The target was Modifier of suppressor tRNAs, from Ounavirinae.

Target sequence: MKREINALVKPLTKTQLKAQIDKGGSLDTVYKECRRYGEILYKSDYEYTYTVNFKTNEKVTDLVTEIYISYKDLYWHFELVKGEVKTAGWSINKPAVVDL

Starting nanobody, numbered sequentially along the chain: EVQVVESGGGLVQPGGSLRLSCAASGFTSDSPPLYMGWYRQAPGNQHERVAIIARNGKTKYPDSVKGRFTISRDNAKNTGYLQMNSLKSEDTAVYYCATLLRTERYELRTYWGQGTQVTVSS

A model of the two together, with the target as the first chain:
């Protein structure tokens, strides 16, 4: 089975990109466009531990990659686990973490 | 509602130490703050960032406090700390904690505490 990965993607407007996040659209679409046309400002990894079975107190630790990207006069933030975008957000103001 | 609360300020002699705490609460995210920072402002001066820490523990300090101040965080408690050693009269200021939080699904905002006074005097 062959995955279609070469589809041409028309650049979205700032409003359309926000709508992909806000209205249940594709986080992957926003991330790929930001990676293609934007500027990576900060990238790092952190560990996140959470309980998966409250009866046994079994826990799992995931490696989360967070990435800040400047694009279309916004500062986008993405969290990825095993290459998949799990969360996304944006800010009007430049995040201080970029000075690290 | 989101709250950021500083504590631990006070009066101390030059050469002394203080430990400030910053607790963030009242937000709906199940992940820790994206970053936490400490800022200070003395009367008649612009504010100055004195420490910042990212989720992975990476830090940065200006030369004015480097080697004397140490920022840390406890992601499980959504709390940050500022250990201030070898305090000088020039460190006298109101210290503010700032946190970057995702309080809604997509918007990131910085929240500030009310400030805590640190006074270094003989």
């Amino acid at each position: 089975m062959k995955r279609e990965i070469n589809a041409l993607v028309k650049p979205l407007t700032k409003t359309q990109l926000k709508a992909q996040i806000d209205k249940g659209g594709s986080l992957d679409t926003v991330y790929k466009e930001c990676r293609r046309y934007g500027e990576i400002l900060y990238k790092s990894d952190y560990e996140y531990t959470y309980t998966v079975n409250f009866k046994t107190n079994e826990k799992v630790t995931d490696l989360v990659t967070e990435i800040y990207i400047s694009y279309k006069d916004l500062y986008w933030h993405f969290e990825l686990v095993k290459g998949e975008v799990k969360t996304a957000g944006w800010s009007i103001n430049k995040p201080a973490v970029v000075d690290l | 509602e989101v709250q950021v609360v500083e504590s631990g300020g006070g009066l101390v002699q030059p050469g002394g130490s203080l430990r400030l705490s910053c607790a963030a609460s009242g937000f709906t995210s199940d992940s820790p703050p994206l970053y936490m920072g400490w800022y200070r402002q003395a009367p008649g001066n612009q504010h100055e960032r004195v420490a910042i820490i990212a989720r992975n523990g990476k830090t940065k300090y200006p030369d004015s406090v480097k080697g004397r101040f140490t920022i840390s965080r406890d992601n499980a408690k959504n709390t940050g700390y500022l250990q201030m050693n070898s305090l000088k009269s020039e460190d006298t200021a109101v210290y503010y904690c700032a946190t970057l939080l995702r309080t809604e699904r997509y918007e990131l905002r910085t929240y500030w505490g009310q400030g805590t006074q640190v006074t270094v005097s003989s």

All structures and binding outcomes here were computed, not measured experimentally.

## Step 1: Y106K, L108I

Variant Y106K/L108I had lower predicted affinity than the starting design, which remained the incumbent. In CDR3, K106 kept the tyrosine's contact with target I21 but not D22, while I108 added contacts with target G89 and S91. Both retained their backbone hydrogen bonds to target W90, so the contacts did not clearly explain the decline.

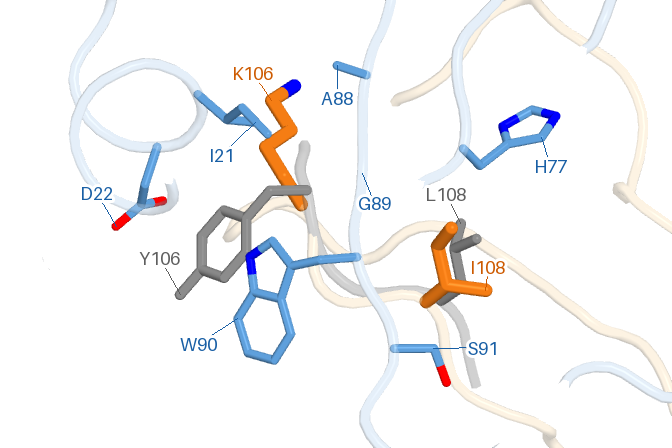
Y106K and L108I near target I21, D22 and W90, with old side chains gray, new ones orange and target residues blue. Throughout, dashed lines are the polar contacts of just the one model drawn; some don't hold up in repeat predictions, and the text doesn't count them.

## Step 2: R55I

When R55I was introduced, the modelled complex was tighter, and the variant became the incumbent. The CDR2 arginine had formed salt bridges with target E66 and E79 and a hydrogen bond with Y46. Isoleucine simply rested against Y46 and E66, suggesting that nonpolar packing could replace those polar interactions.

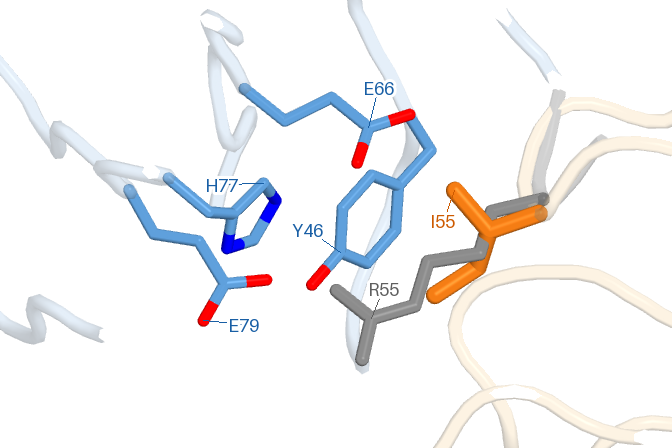
R55I beside target Y46, E66 and E79.

## Step 3: N56K, Y106E

For the N56K/Y106E variant, binding was expected to be far weaker than the incumbent's. Binder N56 had touched target S44, and Y106 had lain against target I21 and D22, but the variant could not be placed reliably. Repulsion between E106 and D22 was one possible cause.

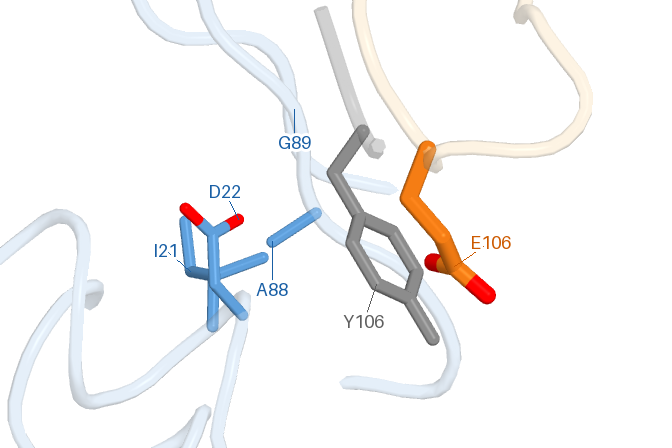
Y106E laid onto the incumbent's pose, near target I21 and D22.

## Step 4: I55R, Y106G, T110D

Variant I55R/Y106G/T110D had higher predicted affinity and became the incumbent. The restored R55 paired with target E79. G106 gave up packing against target I21 and D22 but kept the backbone bond to W90, while binder position 110 made no persistent contact before or after. Elsewhere, binder N56 gained a hydrogen bond to target S44, and binder R49 and R102 lost salt bridges. Glycine's flexibility may have eased the backbone pairing, although its effect was not isolated.

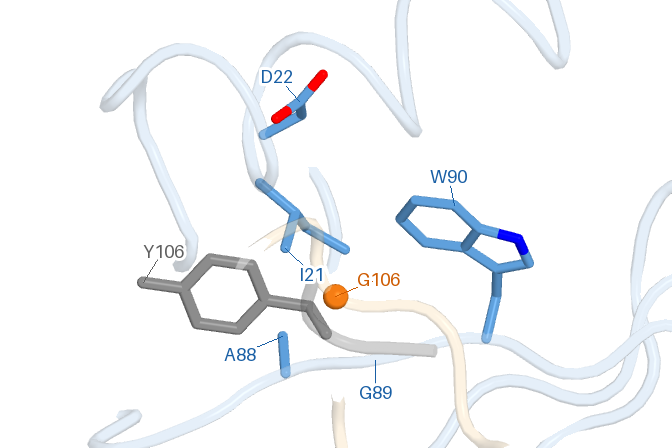
Y106G near target I21, D22 and W90.

## Step 5: G106L, E107T

With G106L and E107T introduced, the modelled complex was far weaker. Both original residues had engaged target W90, G106 through its backbone and E107 by packing. No dependable arrangement emerged to show which mutation was responsible.

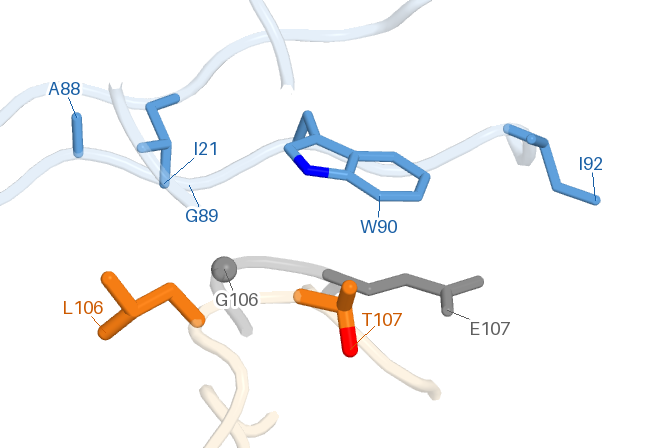
G106L and E107T near target I21, W90 and I92.

## Step 6: R55Y, N56W, L108R

For R55Y/N56W/L108R, expected binding fell far below the incumbent's. The variant's placement was uncertain, but L108 had nestled among target H77, G89, W90 and S91, where a charge might be costly to bury. The two aromatic residues could also have crowded CDR2.

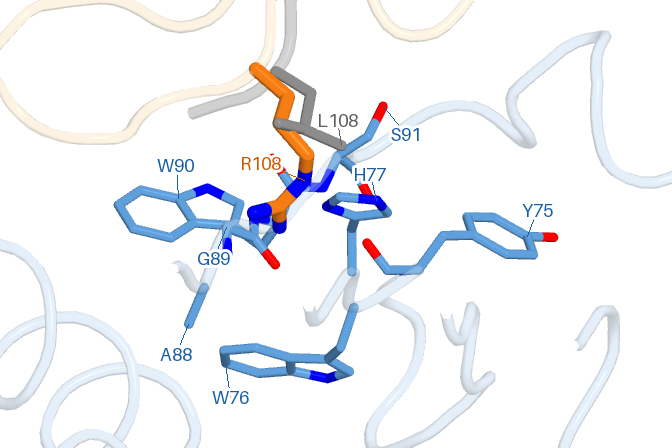
L108R superimposed on the incumbent's pose, among target H77, G89, W90 and S91.

## Step 7: I52M, R105Q, G106T

Variant I52M/R105Q/G106T had lower predicted affinity than the incumbent. M52 added target V97 to its neighbors, and T106 reached target I21 and hydrogen-bonded to D22. However, Q105 only grazed D22, against which the arginine had packed, and binder N56 lost its bond to target S44. Added contacts thus did not guarantee improvement.

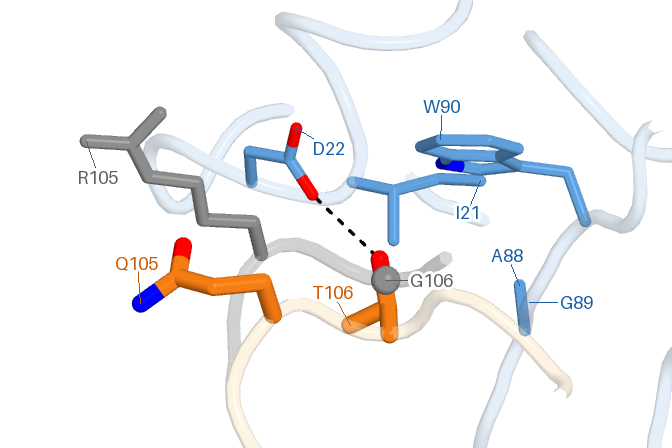
R105Q and G106T near target I21, D22 and W90.

## Step 8: S31T

When S31T was introduced, the modelled complex was about as tight as before, and the incumbent was kept. This CDR1 serine had no lasting target contact, and threonine only brushed target E79, consistent with a peripheral position.

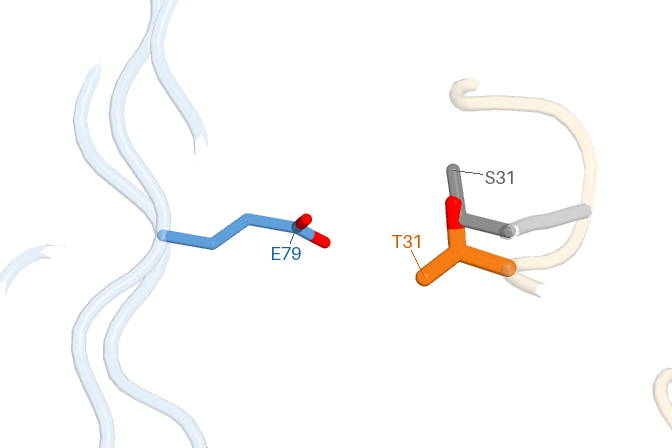
S31T near target E79.

## Step 9: R55M, N56I, R105I

For R55M/N56I/R105I, binding was expected to be much weaker than the incumbent's. Hydrophobic side chains replaced the binder's polar partners for target E79, S44 and D22, respectively. Their combined loss may have mattered, but no trustworthy structure was available to check this.

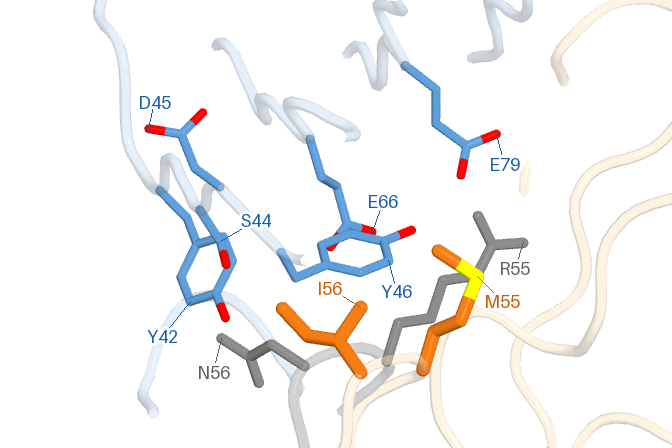
R55M and N56I laid onto the incumbent's pose, near target S44, Y46, E66 and E79.

## Step 10: K60R, R105P, L108T

Variant K60R/R105P/L108T had far lower predicted affinity than the incumbent, and its binding mode was unresolved. Proline may have distorted CDR3 beside the backbone pairing with target W90, and threonine offered less nonpolar surface than L108. K60R preserved the charge near target D99.

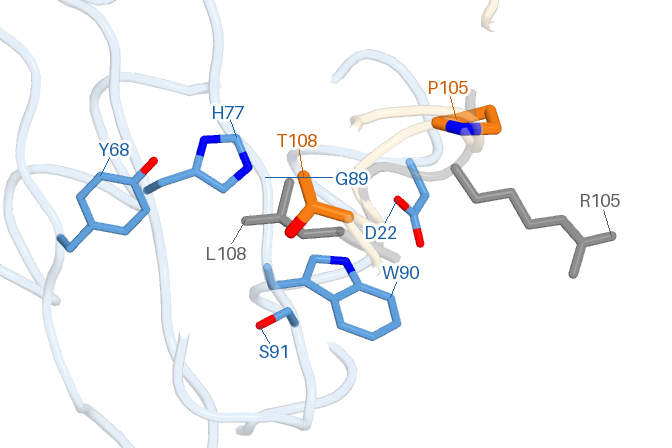
R105P and L108T near target D22, H77 and W90.

## Step 11: S31G, K58R, R105S

Introducing S31G, K58R and R105S left predicted binding essentially unchanged, so the incumbent stayed. G31 scarcely reached target Y48, and R58 reproduced the lysine's packing and hydrogen bond with target L100. S105 largely let go of target D22, a loss perhaps offset by new bonds from binder R55 to target Y46 and E66.

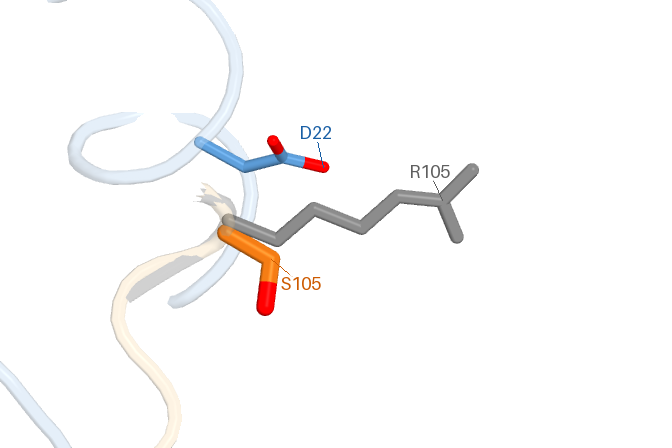
R105S beside target D22.

## Step 12: Y35F, R55T, L100F

For Y35F/R55T/L100F, expected binding was on par with the incumbent's, and the mutations were not kept. F35 added contact with target P95, and binder F100 with target Y68. T55 exchanged the salt bridge to target E79 for packing against Y46 and a hydrogen bond to E66, again suggesting that position 55 did not require a charge.

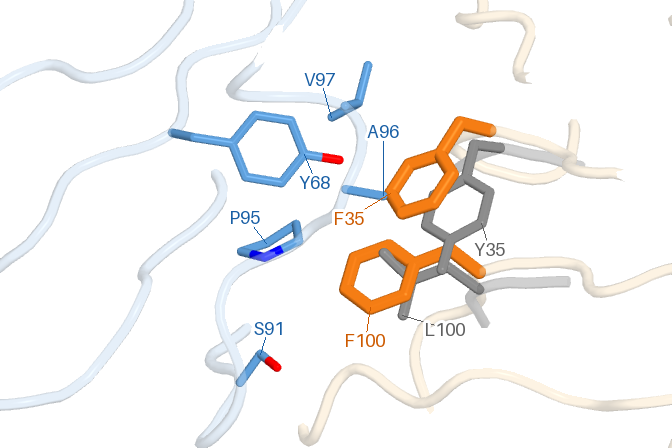
Binder mutations Y35F and L100F near target Y68, P95, A96 and V97.

## Step 13: I52Y, K58V

Variant I52Y/K58V had much lower predicted affinity than the incumbent. Y52 added contact with target V97, but V58 lost both the packing and the hydrogen bond that lysine had made with target L100. Binder K60 also lost its bond to the backbone of target D99. Valine was probably too short, though the bulky tyrosine may also have disturbed its neighbors.

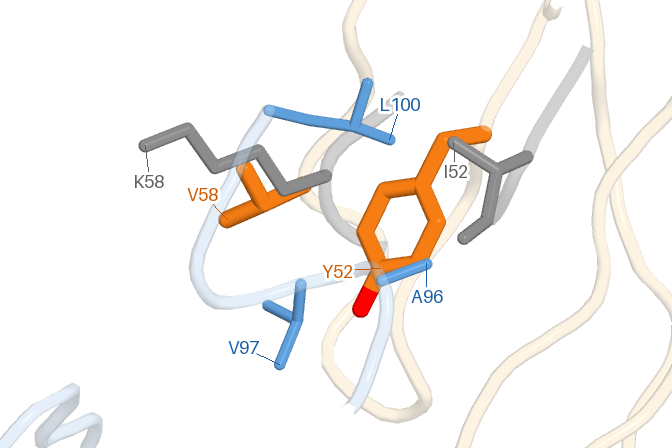
I52Y and K58V beside target A96, V97 and L100.

## Step 14: E107Q

When E107Q was introduced, the modelled complex was comparably tight, and the incumbent stood. Glutamine lay against target W90 as glutamate had, implying that the negative charge contributed little.

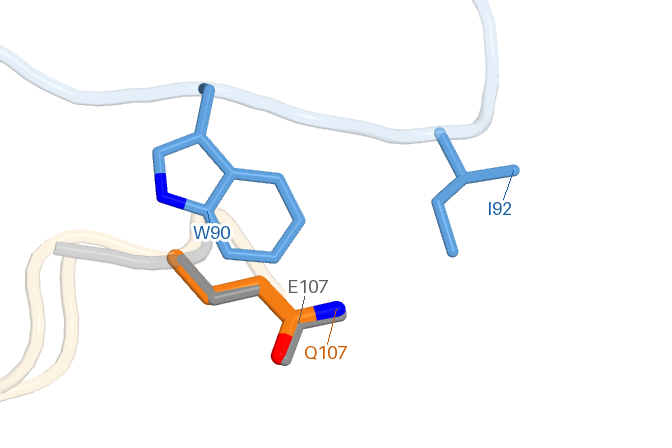
E107Q beside target W90 and I92.

## Step 15: A54S, K60R

For A54S/K60R, binding was expected to roughly match that of the incumbent, which was retained. Binder position 54 stayed at the fringe of target Y42, V97 and L100. R60 preserved the lysine's hydrogen bond to the target D99 backbone and its contact with target L100.

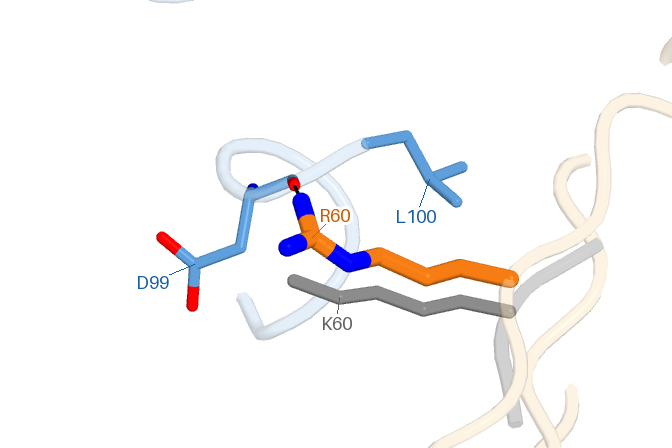
K60R beside target D99 and L100.

## Step 16: S31G

Variant S31G had predicted affinity similar to the incumbent's and was not carried forward. Neither serine nor glycine held a stable target contact in this comparison, in keeping with the earlier tolerance of threonine.

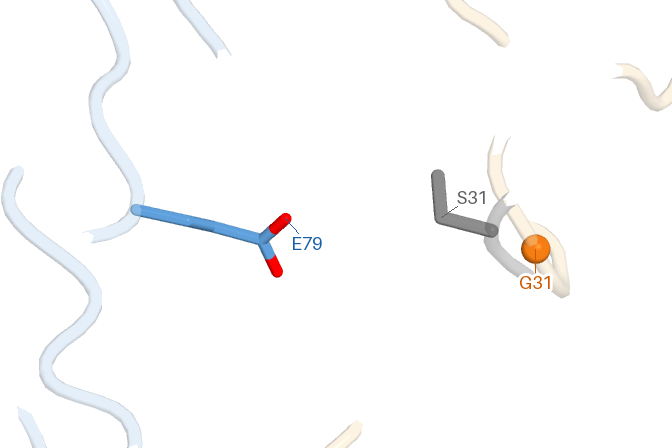
S31G near target E79.

## Step 17: Y35S, K58R

When Y35S and K58R were introduced, the modelled complex was tighter, and the variant became the incumbent. S35 kept contact with target V97 but not A96, while R58 held target L100 as lysine had. The contacts did not explain the gain. K58R had appeared in a neutral combination in step 11, hinting at a benefit from the smaller residue 35, but neither mutation was tested alone.

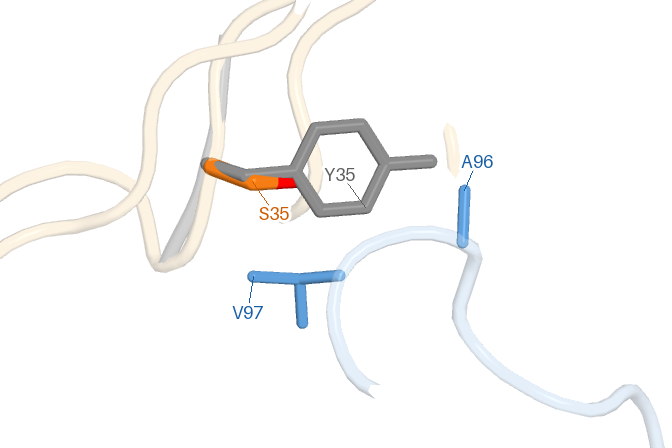
Y35S beside target A96 and V97.

## Resulting design and target preferences

The step 17 variant was the best overall, with predicted binding far stronger than the starting design's. It differed from the start by Y35S, K58R, Y106G and T110D.

Final sequence: EVQVVESGGGLVQPGGSLRLSCAASGFTSDSPPLSMGWYRQAPGNQHERVAIIARNGRTKYPDSVKGRFTISRDNAKNTGYLQMNSLKSEDTAVYYCATLLRTERGELRDYWGQGTQVTVSS

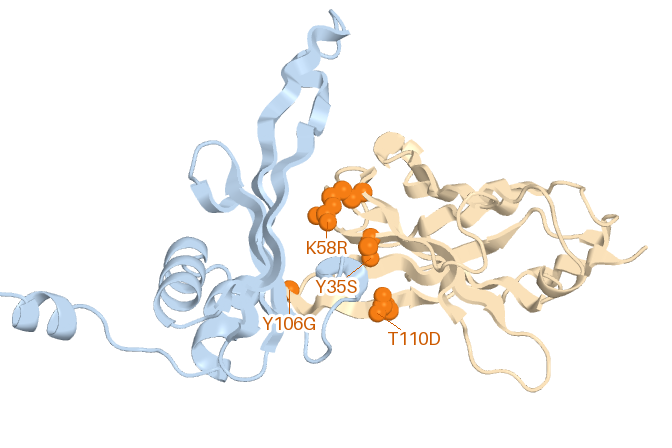
The final complex, with the target pale blue, the binder pale orange and side chains that differ from the start as orange spheres.

The predictions favored a CDR3 that paired its backbone with target W90 through positions 106 and 108. Glycine at 106 and leucine at 108 featured in the best designs, although alternatives were tried only alongside other mutations. Position 107 accepted glutamate or glutamine against W90, and R105 formed a salt bridge with target D22 in the final model.

In CDR2, they favored isoleucine at 52 against target A96 and V97, asparagine at 56 beside target Y46, and long basic side chains at 58 and 60 reaching target L100. Arginine at 55 bridged target E66 and E79 in the final design, but isoleucine did better in the only isolated comparison. In CDR1, L34 met target Y68 and H77, serine sufficed at 35, and position 31 was tolerant.

The predictions disfavored combinations that put large or hydrophobic residues at 56, charged or polar ones at 108, or proline at 105, as well as those that replaced G106 or joined a bulky residue 52 with a short residue 58.